The target is an EF-hand domain-containing protein, of which the chain shown may be one domain.

Target sequence: MIKGRLKNGFDIILQDEAVDDFEVFEALCDLEGDDADMKQILFIYRRLLGKEQYEALKAYLTEKDGRISLTEMMEILEEILGMSNETKNS

Starting antibody Fv, heavy and light chains, each numbered sequentially from its first residue: VH: DVQLKQSGSSLVQPSQSLSVTCTVSGFYFRTANIHWVRQSPGKGLEWLGVIKAGGETDYNAAFISRLSITKDNSKSQVFFKMNSLQARDTAIYYCARLRLSKLPGVATSYWGQGTSVTVSS VL: DIQVTQTPSSLSASLGGKVTITCKTSQDISNKLAWYQHKPGKGPRLLIHYASILQPGIPSRFSGSGSGRDYSFSISNLEPEDIATYYCLQSGGPYTFGGGTKLEIK

Predicted complex (target, then binder):
């Protein structure tokens, strides 16, 4: 498992199974294409964090900012995904 | 934080090859499209090619005979090689993470610091 | 490959003024056109993507429009920091930059 803290102060845990998931890989490939869809973003978030962490993140943002910005959610997703690259040696 | 760090030679003899390595962090590398672009005094910005998930590449037709783009997912590195350089290939060479999506907040444009390449005459 | 014709190649304008740059493509690219600002010593900066969508953090005095094969980019209320070369980029096929427009403030 990967443990990390987002820039906004929220602590996350990524399970090894979540970062090694072919359906997540497929959704990420689709995001690189011209016809990216919000459904892929939602799917990636829920699969990576699981239901409880995903809901906790949204609650954290709502309490902190009073709203959940799409731009901020995308920045956070990139940050989370960057942590998965760091599972490699040095 | 997103970073694309370029390394490689900046002074090249005519007819020799240019090699540049782009090392990335701060985004998921395996599926990212990594583009190569150069900026020359005579032609401005020119797109050279892209490497995609699985190592698939597309090259600018004008450069396809002398370009090779490969990657190593375990190191989060992209390798750019261009052969048979001439004086007109003097330029700044960039790697870039580009995703030009219409969805709000999904579009990204992150650039390496550039590699200034001079081909001696 | 998709050809891109960007005009004009250079512009000179006054502070507080407005300029417009155009890009025409050899085929319909379905709004897959971006506008970049490029200053010496810096990497290109994305201003507008998908023809008209302003990138976060870019001032609203930058705007883009167009469809099909004809696209326009405008800067209103020109400021000294806008001195740069501007490029369109089509992504409807293998990428192609326009030839660039060098903007100077007189």
């Amino acid at each position: 498992m990967i443990k990390g803290r987002l820039k906004n102060g929220f602590d996350i845990i990524l399970q090894d199974e979540a970062v090694d998931d072919f359906e997540v890989f497929e959704a990420l490939c689709d995001l690189e294409g011209d016809d990216a869809d919000m459904k892929q973003i939602l799917f990636i978030y829920r699969r990576l964090l699981g239901k409880e962490q995903y809901e906790a993140l949204k609650a954290y943002l709502t309490e902190k900012d009073g709203r959940i910005s799409l731009t901020e959610m995308m920045e956070i997703l990139e940050e989370i995904l960057g942590m998965s690259n760091e599972t490699k040696n040095s | 934080d997103v970073q694309l760090k370029q390394s490689g030679s900046s002074l090249v003899q005519p007819s020799q090859s240019l090699s540049v390595t782009c090392t990335v962090s701060g985004f998921y590398f395996r599926t990212a499209n990594i583009h190569w672009v150069r900026q020359s005094p005579g032609k401005g910005l020119e797109w050279l090619g892209v490497i995609k998930a699985g190592g698939e590449t597309d090259y600018n037709a004008a450069f396809i005979s002398r370009l090779s783009i490969t990657k190593d997912n375990s190191k989060s590195q992209v390798f750019f090689k261009m052969n048979s350089l001439q004086a007109r290939d003097t330029a700044i060479y960039y790697c870039a993470r580009l995703r030009l999506s219409k969805l709000p907040g999904v579009a990204t444009s992150y650039w390496g610091q550039g590699t200034s390449v001079t081909v001696s005459s | 490959d998709i050809q891109v014709t960007q005009t004009p190649s250079s512009l000179s304008a006054s502070l507080g003024g407005k300029v417009t740059i155009t890009c025409k493509t050899s085929q319909d690219i379905s709004n897959k056109l971006a506008w970049y600002q490029h200053k010496p010593g810096k990497g290109p900066r994305l201003l507008i993507h998908y023809a008209s969508i302003l990138q976060p953090g870019i001032p609203s005095r930058f705007s883009g429009s167009g469809s099909g094969r004809d696209y326009s980019f405008s800067i209103s209320n020109l400021e000294p920091e806008d001195i740069a070369t501007y490029y369109c980029l089509q992504s409807g096929g293998p990428y192609t930059f326009g030839g660039g427009t060098k903007l100077e403030i007189k």

The structures and the binding outcomes reported here were all computed; none was measured.

## Variant 1: heavy-chain Ala32

The first variant carried serine in place of Ala32 in the first heavy-chain loop (CDR-H1). The alanine made only marginal contact with the target's Glu32.

The read on this change was probably no real difference in affinity, and the starting design remained the running best. Ser32 sat as lightly against Glu32 as alanine had. Both side chains are small, which likely explains why little changed.

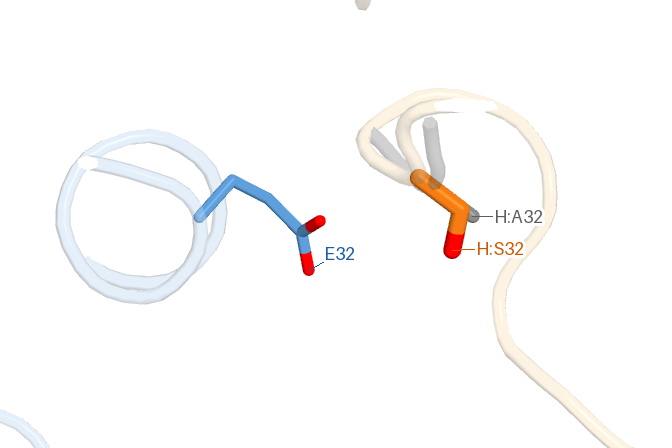
Serine in place of heavy-chain Ala32 near the target's Glu32, with the old side chain in gray, the new one in orange and the target in blue. Dashes in these pictures mark polar contacts in a single prediction; the discussion ignores those that don't recur across predictions.

## Variant 2: heavy-chain Phe27

This variant placed methionine in place of Phe27, at the start of CDR-H1. The phenylalanine's backbone hydrogen-bonded to the target's Asn85.

The change probably improved binding, by a plain margin in the prediction, and Met27 was carried forward. The backbone bond to Asn85 survived. Nearby, heavy-chain Asn33 exchanged a backbone hydrogen bond to the target's Glu32 for side-chain packing against it. These contacts do not clearly account for the gain.

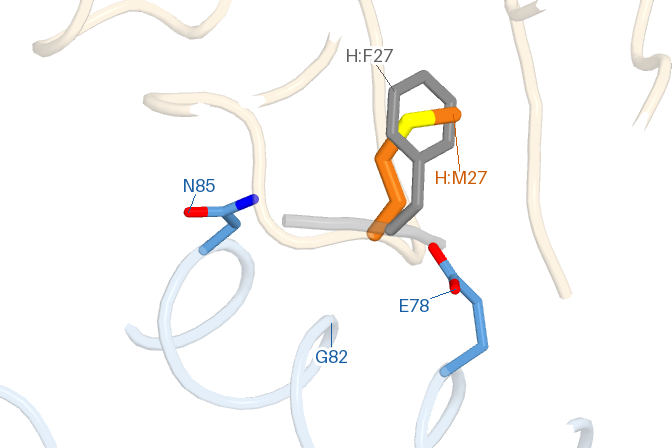
Methionine in place of heavy-chain Phe27, with the target's Glu78, Gly82 and Asn85.

## Variant 3: heavy-chain Tyr28

Next came glycine in place of Tyr28, also in CDR-H1. The tyrosine had packed against Leu28 and Leu81 of the target.

Incorporating Gly28 was predicted to boost affinity, again plainly, and it joined Met27 in the running best. The packing on the two leucines was gone, but the backbone of Gly28 now hydrogen-bonded to the target's Glu78. Heavy-chain Ala53 also came to rest on the target's Phe25, while heavy-chain Pro104 lost its contact with Leu70. Losing the bulky ring may have let the backbone come closer to the target.

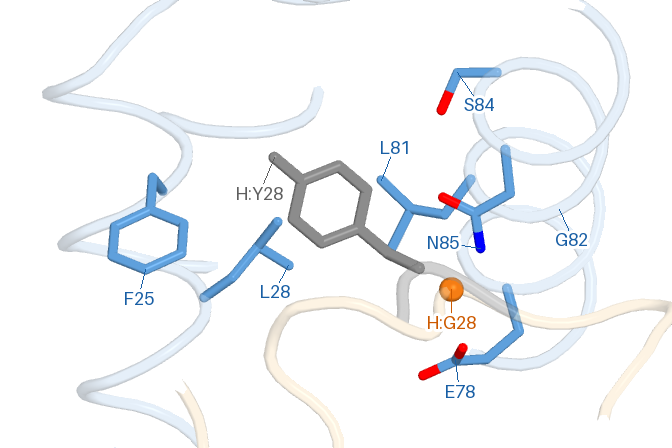
Glycine in place of heavy-chain Tyr28, with target residues including Leu28, Glu78, Leu81 and Asn85.

## Variant 4: heavy-chain Ser101

Tryptophan in place of Ser101 was the change here, in the third heavy-chain loop (CDR-H3). The serine only grazed the target's Ala36.

With Trp101 installed, the binder was expected to prove an inferior one, so serine was retained. This was despite many new contacts: the tryptophan side chain hydrogen-bonded to the backbone of the target's Leu31 and Gly33 and packed on Leu31, Ala36 and Met74. In exchange, heavy-chain Arg99 no longer packed on Glu32, and heavy-chain Leu103 came away from Ala36. The large ring system may have disturbed neighbors that were already well placed.

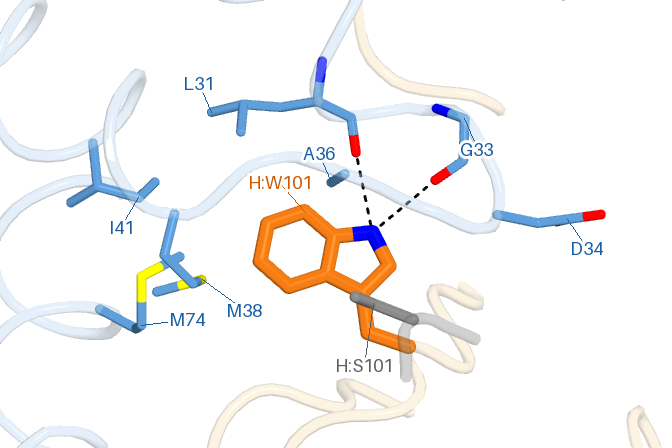
Tryptophan in place of heavy-chain Ser101, with target residues including Leu31, Gly33, Ala36 and Met74.

## Variant 5: heavy-chain Leu98

This variant had aspartate in place of Leu98, in CDR-H3. The leucine was at the margin of the interface, just reaching the target's Glu32.

The read on this change was probably a large loss in affinity, and Leu98 stayed. The model could not place the altered binder on the target with confidence, so its new contacts cannot be described. A negative charge introduced near the acidic Glu32 would be expected to be unfavorable.

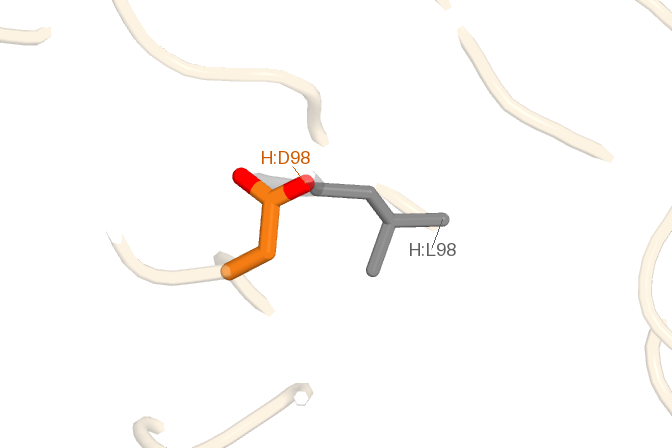
Aspartate in place of heavy-chain Leu98, where no target residue lies close enough to be drawn.

## Variant 6: heavy-chain Gly26

Arginine in place of Gly26 was tried at the leading edge of CDR-H1. The glycine's backbone hydrogen-bonded to the target's Glu86.

The change probably made no real difference to binding, and glycine was kept. Arg26 lost the bond to Glu86 and lightly touched Glu78, Glu79 and Gly82. Heavy-chain Asn33 and Ala53 also gave up their packing on Glu32 and Phe25. The arginine's positive charge, set among acidic residues, may have offset these losses.

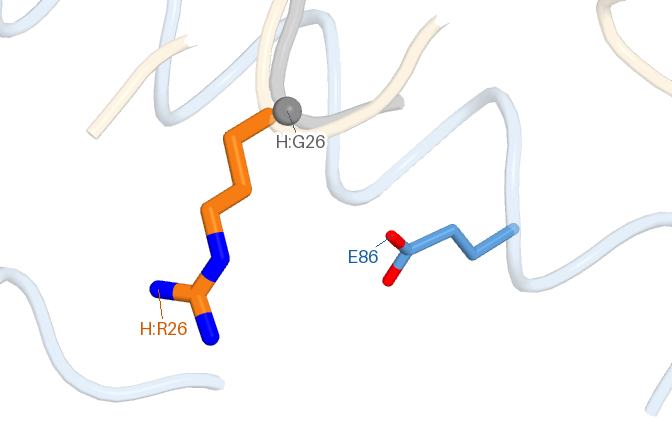
Arginine in place of heavy-chain Gly26, with the target's Glu86.

## Variant 7: heavy-chain Arg30 and Leu103

Two changes were made together: glycine in place of Arg30 in CDR-H1, and phenylalanine in place of Leu103 in CDR-H3. Arg30 lay near the target's Lys88, a pairing of like charges. Leu103 packed on the target's Ala36, Asp37 and Met38.

Incorporating the pair was predicted to reduce affinity by a large margin, and neither was adopted. Gly30 made only slight contact with Asn85, while Phe103 kept Ala36 and Met38 but lost Asp37. Heavy-chain Arg97 gained a salt bridge with Glu78, and heavy-chain Val106 packed on Met38. The contacts do not explain so large a drop, and the two changes cannot be separated.

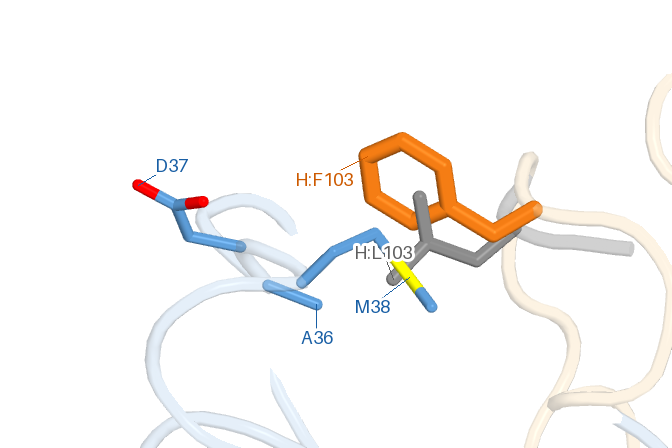
Phenylalanine in place of heavy-chain Leu103, from the variant that also carried glycine at position 30, with the target's Ala36, Asp37 and Met38.

## Variant 8: heavy-chain Asn33 and Gly54

Another pair followed: arginine in place of Asn33 in CDR-H1, and leucine in place of Gly54 in the second heavy-chain loop (CDR-H2). Asn33 packed on the target's Glu32, whereas Gly54 had no steady contact.

With both changes installed, the binder was expected to prove plainly superior, and both entered the running best. The Arg33 side chain packed on Glu32 and hydrogen-bonded to its backbone. Leu54 packed on Phe25, taking over from heavy-chain Ala53. Arg30 also no longer sat close to Lys88. Positive charge beside an acid and a greasy side chain on an aromatic ring are both sensible matches, but how much each change contributed is unknown.

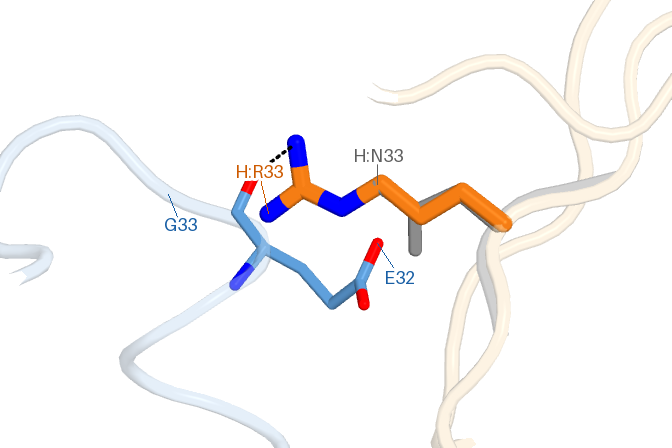
Arginine in place of heavy-chain Asn33, from the variant that also carried leucine at position 54, with the target's Glu32 and Gly33.

## Variant 9: heavy-chain Leu103

Here lysine stood in place of Leu103, which still packed on the target's Ala36, Asp37 and Met38.

The read on this change was probably a loss in affinity, and leucine stayed. Lys103 packed only on Met38, and no salt bridge with Asp37 appeared. A charged side chain is likely a poorer partner than leucine for nonpolar Ala36 and Met38.

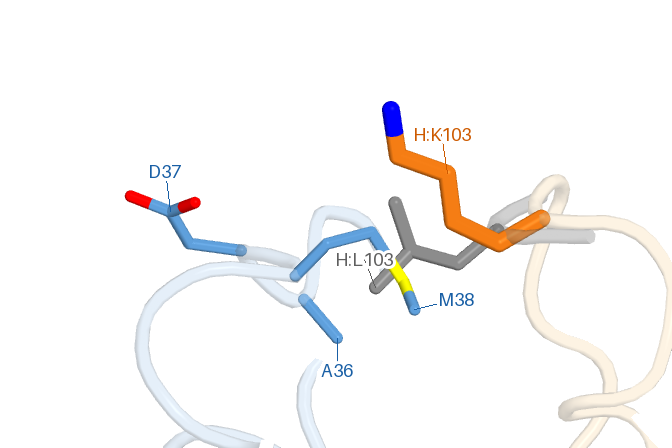
Lysine in place of heavy-chain Leu103, with the target's Ala36, Asp37 and Met38.

## Variant 10: heavy-chain Gly26

Position 26 was revisited with isoleucine in place of Gly26. In the running best, this glycine brushed the target's Glu78, Glu79 and Gly82.

The change probably impaired binding severely, and glycine remained. Ile26 had no steady contact of its own. Met27 gained packing on Glu78, Leu81 and Gly82, but the backbone bonds from Gly28 to Glu78 and from Phe29 to Asn85 disappeared, as did the salt bridge from light-chain Lys32 to the target's Asp34. Losing these polar contacts probably outweighed the added packing.

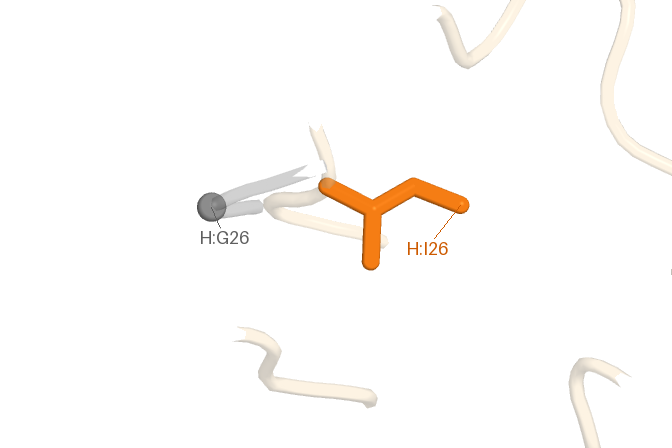
Isoleucine in place of heavy-chain Gly26, with the earlier binder laid onto the new pose and no target residue close enough to be drawn.

## Variant 11: heavy-chain Gly105

This variant put histidine in place of Gly105, in CDR-H3. The glycine lightly touched the target's Leu70, Thr71 and Met74.

Incorporating His105 was predicted not to alter affinity appreciably, and glycine was retained. The histidine packed on Leu70 and hydrogen-bonded to Thr71, and the backbone of heavy-chain Ser74 bonded to Thr87. Light-chain Pro56, however, lost its packing on Thr71, so gains and losses may have balanced.

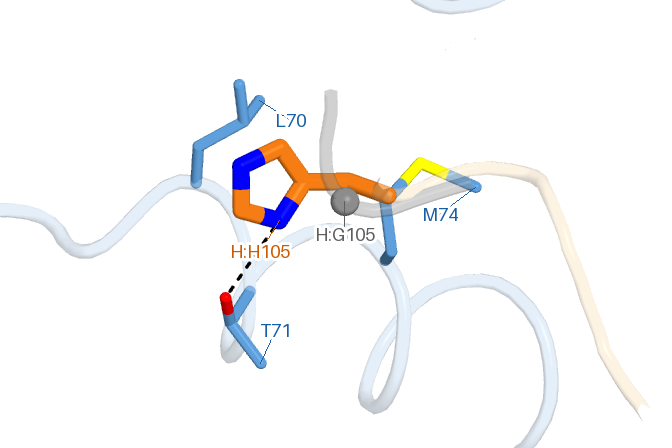
Histidine in place of heavy-chain Gly105, with the target's Leu70, Thr71 and Met74.

## Variant 12: heavy-chain Gly105

The same glycine, with the same light contacts, was next exchanged for leucine.

With Leu105 installed, the binder was expected to prove equivalent, and the running best was unchanged. Leu105 packed on Met38 and Leu70, but heavy-chain Val106 came off Met74 and light-chain Pro56 came off Thr71. As with histidine, new contacts seem to have been paid for by neighbors.

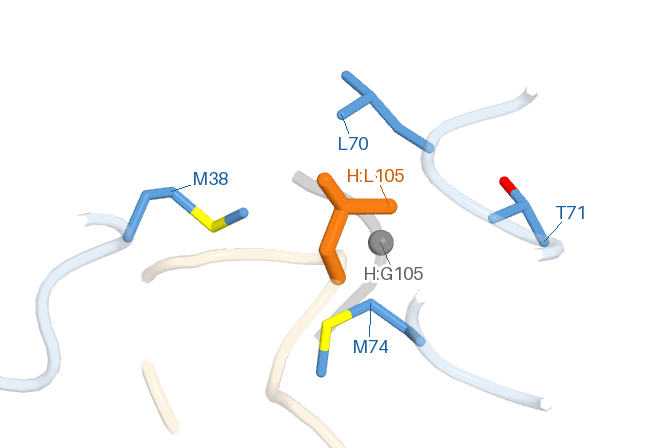
Leucine in place of heavy-chain Gly105, with the target's Met38, Leu70, Thr71 and Met74.

## Variant 13: heavy-chain Arg99

Isoleucine in place of Arg99 altered the middle of CDR-H3. The arginine packed on the target's Glu32 and formed salt bridges with both Glu32 and Glu78.

The read on this change was probably a large loss in affinity, and arginine stayed. Ile99 only skimmed Leu31 and Glu32. Met27 packed on Glu78 and the backbone of Arg33 bonded to Glu32, but Leu103 lost Met38. An uncharged side chain cannot replace two salt bridges, which is the likely reason.

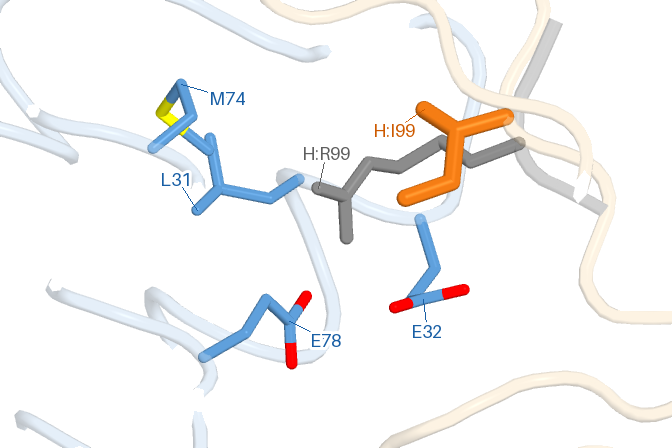
Isoleucine in place of heavy-chain Arg99, with the target's Leu31, Glu32, Met74 and Glu78.

## Variant 14: heavy-chain Val106

Threonine was placed in place of Val106, late in CDR-H3, where the valine packed on the target's Met74.

The change probably made no difference to binding, and valine was kept. Thr106 packed on Met74 as well. The two side chains are close in size, which may be why the swap was tolerated.

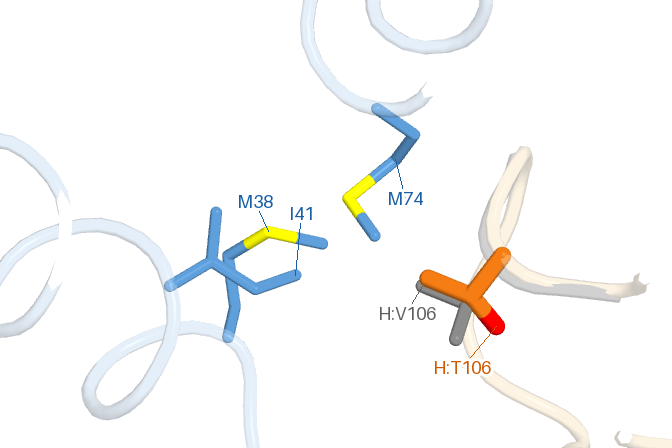
Threonine in place of heavy-chain Val106, with the target's Met38, Ile41 and Met74.

## Variant 15: heavy-chain Gly26

Leucine in place of Gly26 was the third change at this position, where the glycine still lightly touched Glu78, Glu79 and Gly82.

Incorporating Leu26 was predicted to reduce affinity greatly, and it was not carried forward. The leucine only brushed Leu81 and Gly82, while the backbone bonds from Met27 and Phe29 to Asn85 and from Gly28 to Glu78 were all lost. A greasy side chain appears to suit this acidic edge poorly.

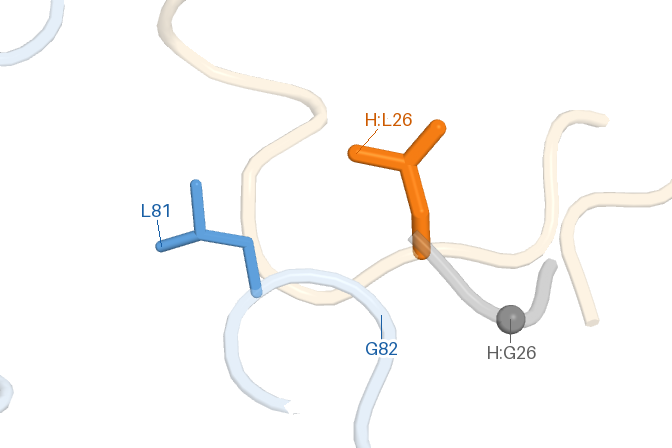
Leucine in place of heavy-chain Gly26, with the earlier binder laid onto the new pose and the target's Leu81 and Gly82.

## Variant 16: heavy-chain Thr31

The last variant had proline in place of Thr31, in CDR-H1. The threonine packed on the target's Phe25, Leu28 and Cys29.

With Pro31 installed, the binder was expected to prove an equivalent one, and threonine stayed. Pro31 kept only Leu28, while Ala53 regained packing on Phe25, which may have compensated in part.

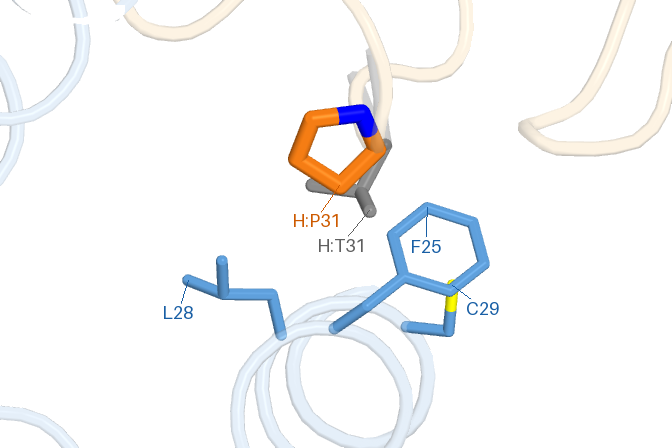
Proline in place of heavy-chain Thr31, with the target's Phe25, Leu28 and Cys29.

## Final design

The overall best was the binder from variant 8, carrying Met27, Gly28, Arg33 and Leu54 in the heavy chain. It was predicted to bind far better than the starting design, with a confidently modelled interface.

Final design, heavy and light chains: VH: DVQLKQSGSSLVQPSQSLSVTCTVSGMGFRTARIHWVRQSPGKGLEWLGVIKALGETDYNAAFISRLSITKDNSKSQVFFKMNSLQARDTAIYYCARLRLSKLPGVATSYWGQGTSVTVSS VL: DIQVTQTPSSLSASLGGKVTITCKTSQDISNKLAWYQHKPGKGPRLLIHYASILQPGIPSRFSGSGSGRDYSFSISNLEPEDIATYYCLQSGGPYTFGGGTKLEIK

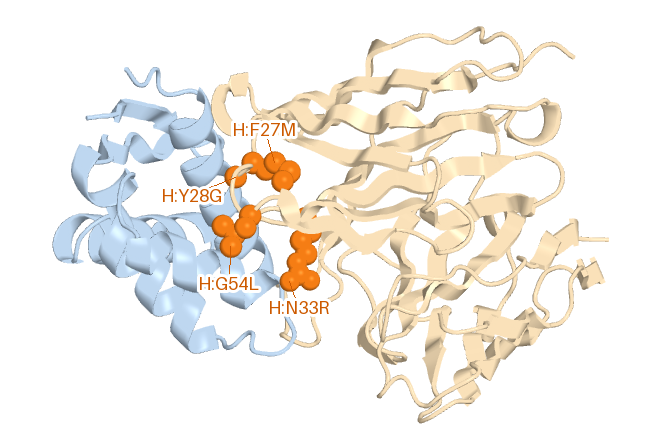
The whole final complex, with the target in pale blue, the binder in pale orange and the side chains that differ from the start as orange spheres.

## What this target wants from a binder

The predictions favor positive charge facing the target's acidic residues. Heavy-chain Arg99, bridging Glu32 and Glu78, is the clearest case, since isoleucine there was costly. Arg97 and light-chain Lys32 also form salt bridges, though neither was tested directly. Arg33 fits the same pattern, but it arrived together with Leu54, so its own share is uncertain.

The start of CDR-H1 appears to work through its backbone, at positions 27 to 29, bonding to Asn85 and Glu78. Methionine at 27 and glycine at 28 were favored. Position 26 accepted glycine or arginine, but isoleucine and leucine cost those bonds and much of the predicted affinity.

Nonpolar side chains suit the remaining patches. Leucine at 103 fits Ala36 and Met38 better than lysine; phenylalanine was tried only alongside the loss of Arg30, so it remains unresolved. Leu54 on Phe25 looks reasonable, with the same doubt as Arg33. Positions 31, 32, 105 and 106 tolerated the changes tried and offer little leverage on this evidence.

The predictions advise against an acid at position 98 and a bulky tryptophan at 101. The tryptophan also shows that added contacts do not guarantee a better binder when established neighbors are displaced.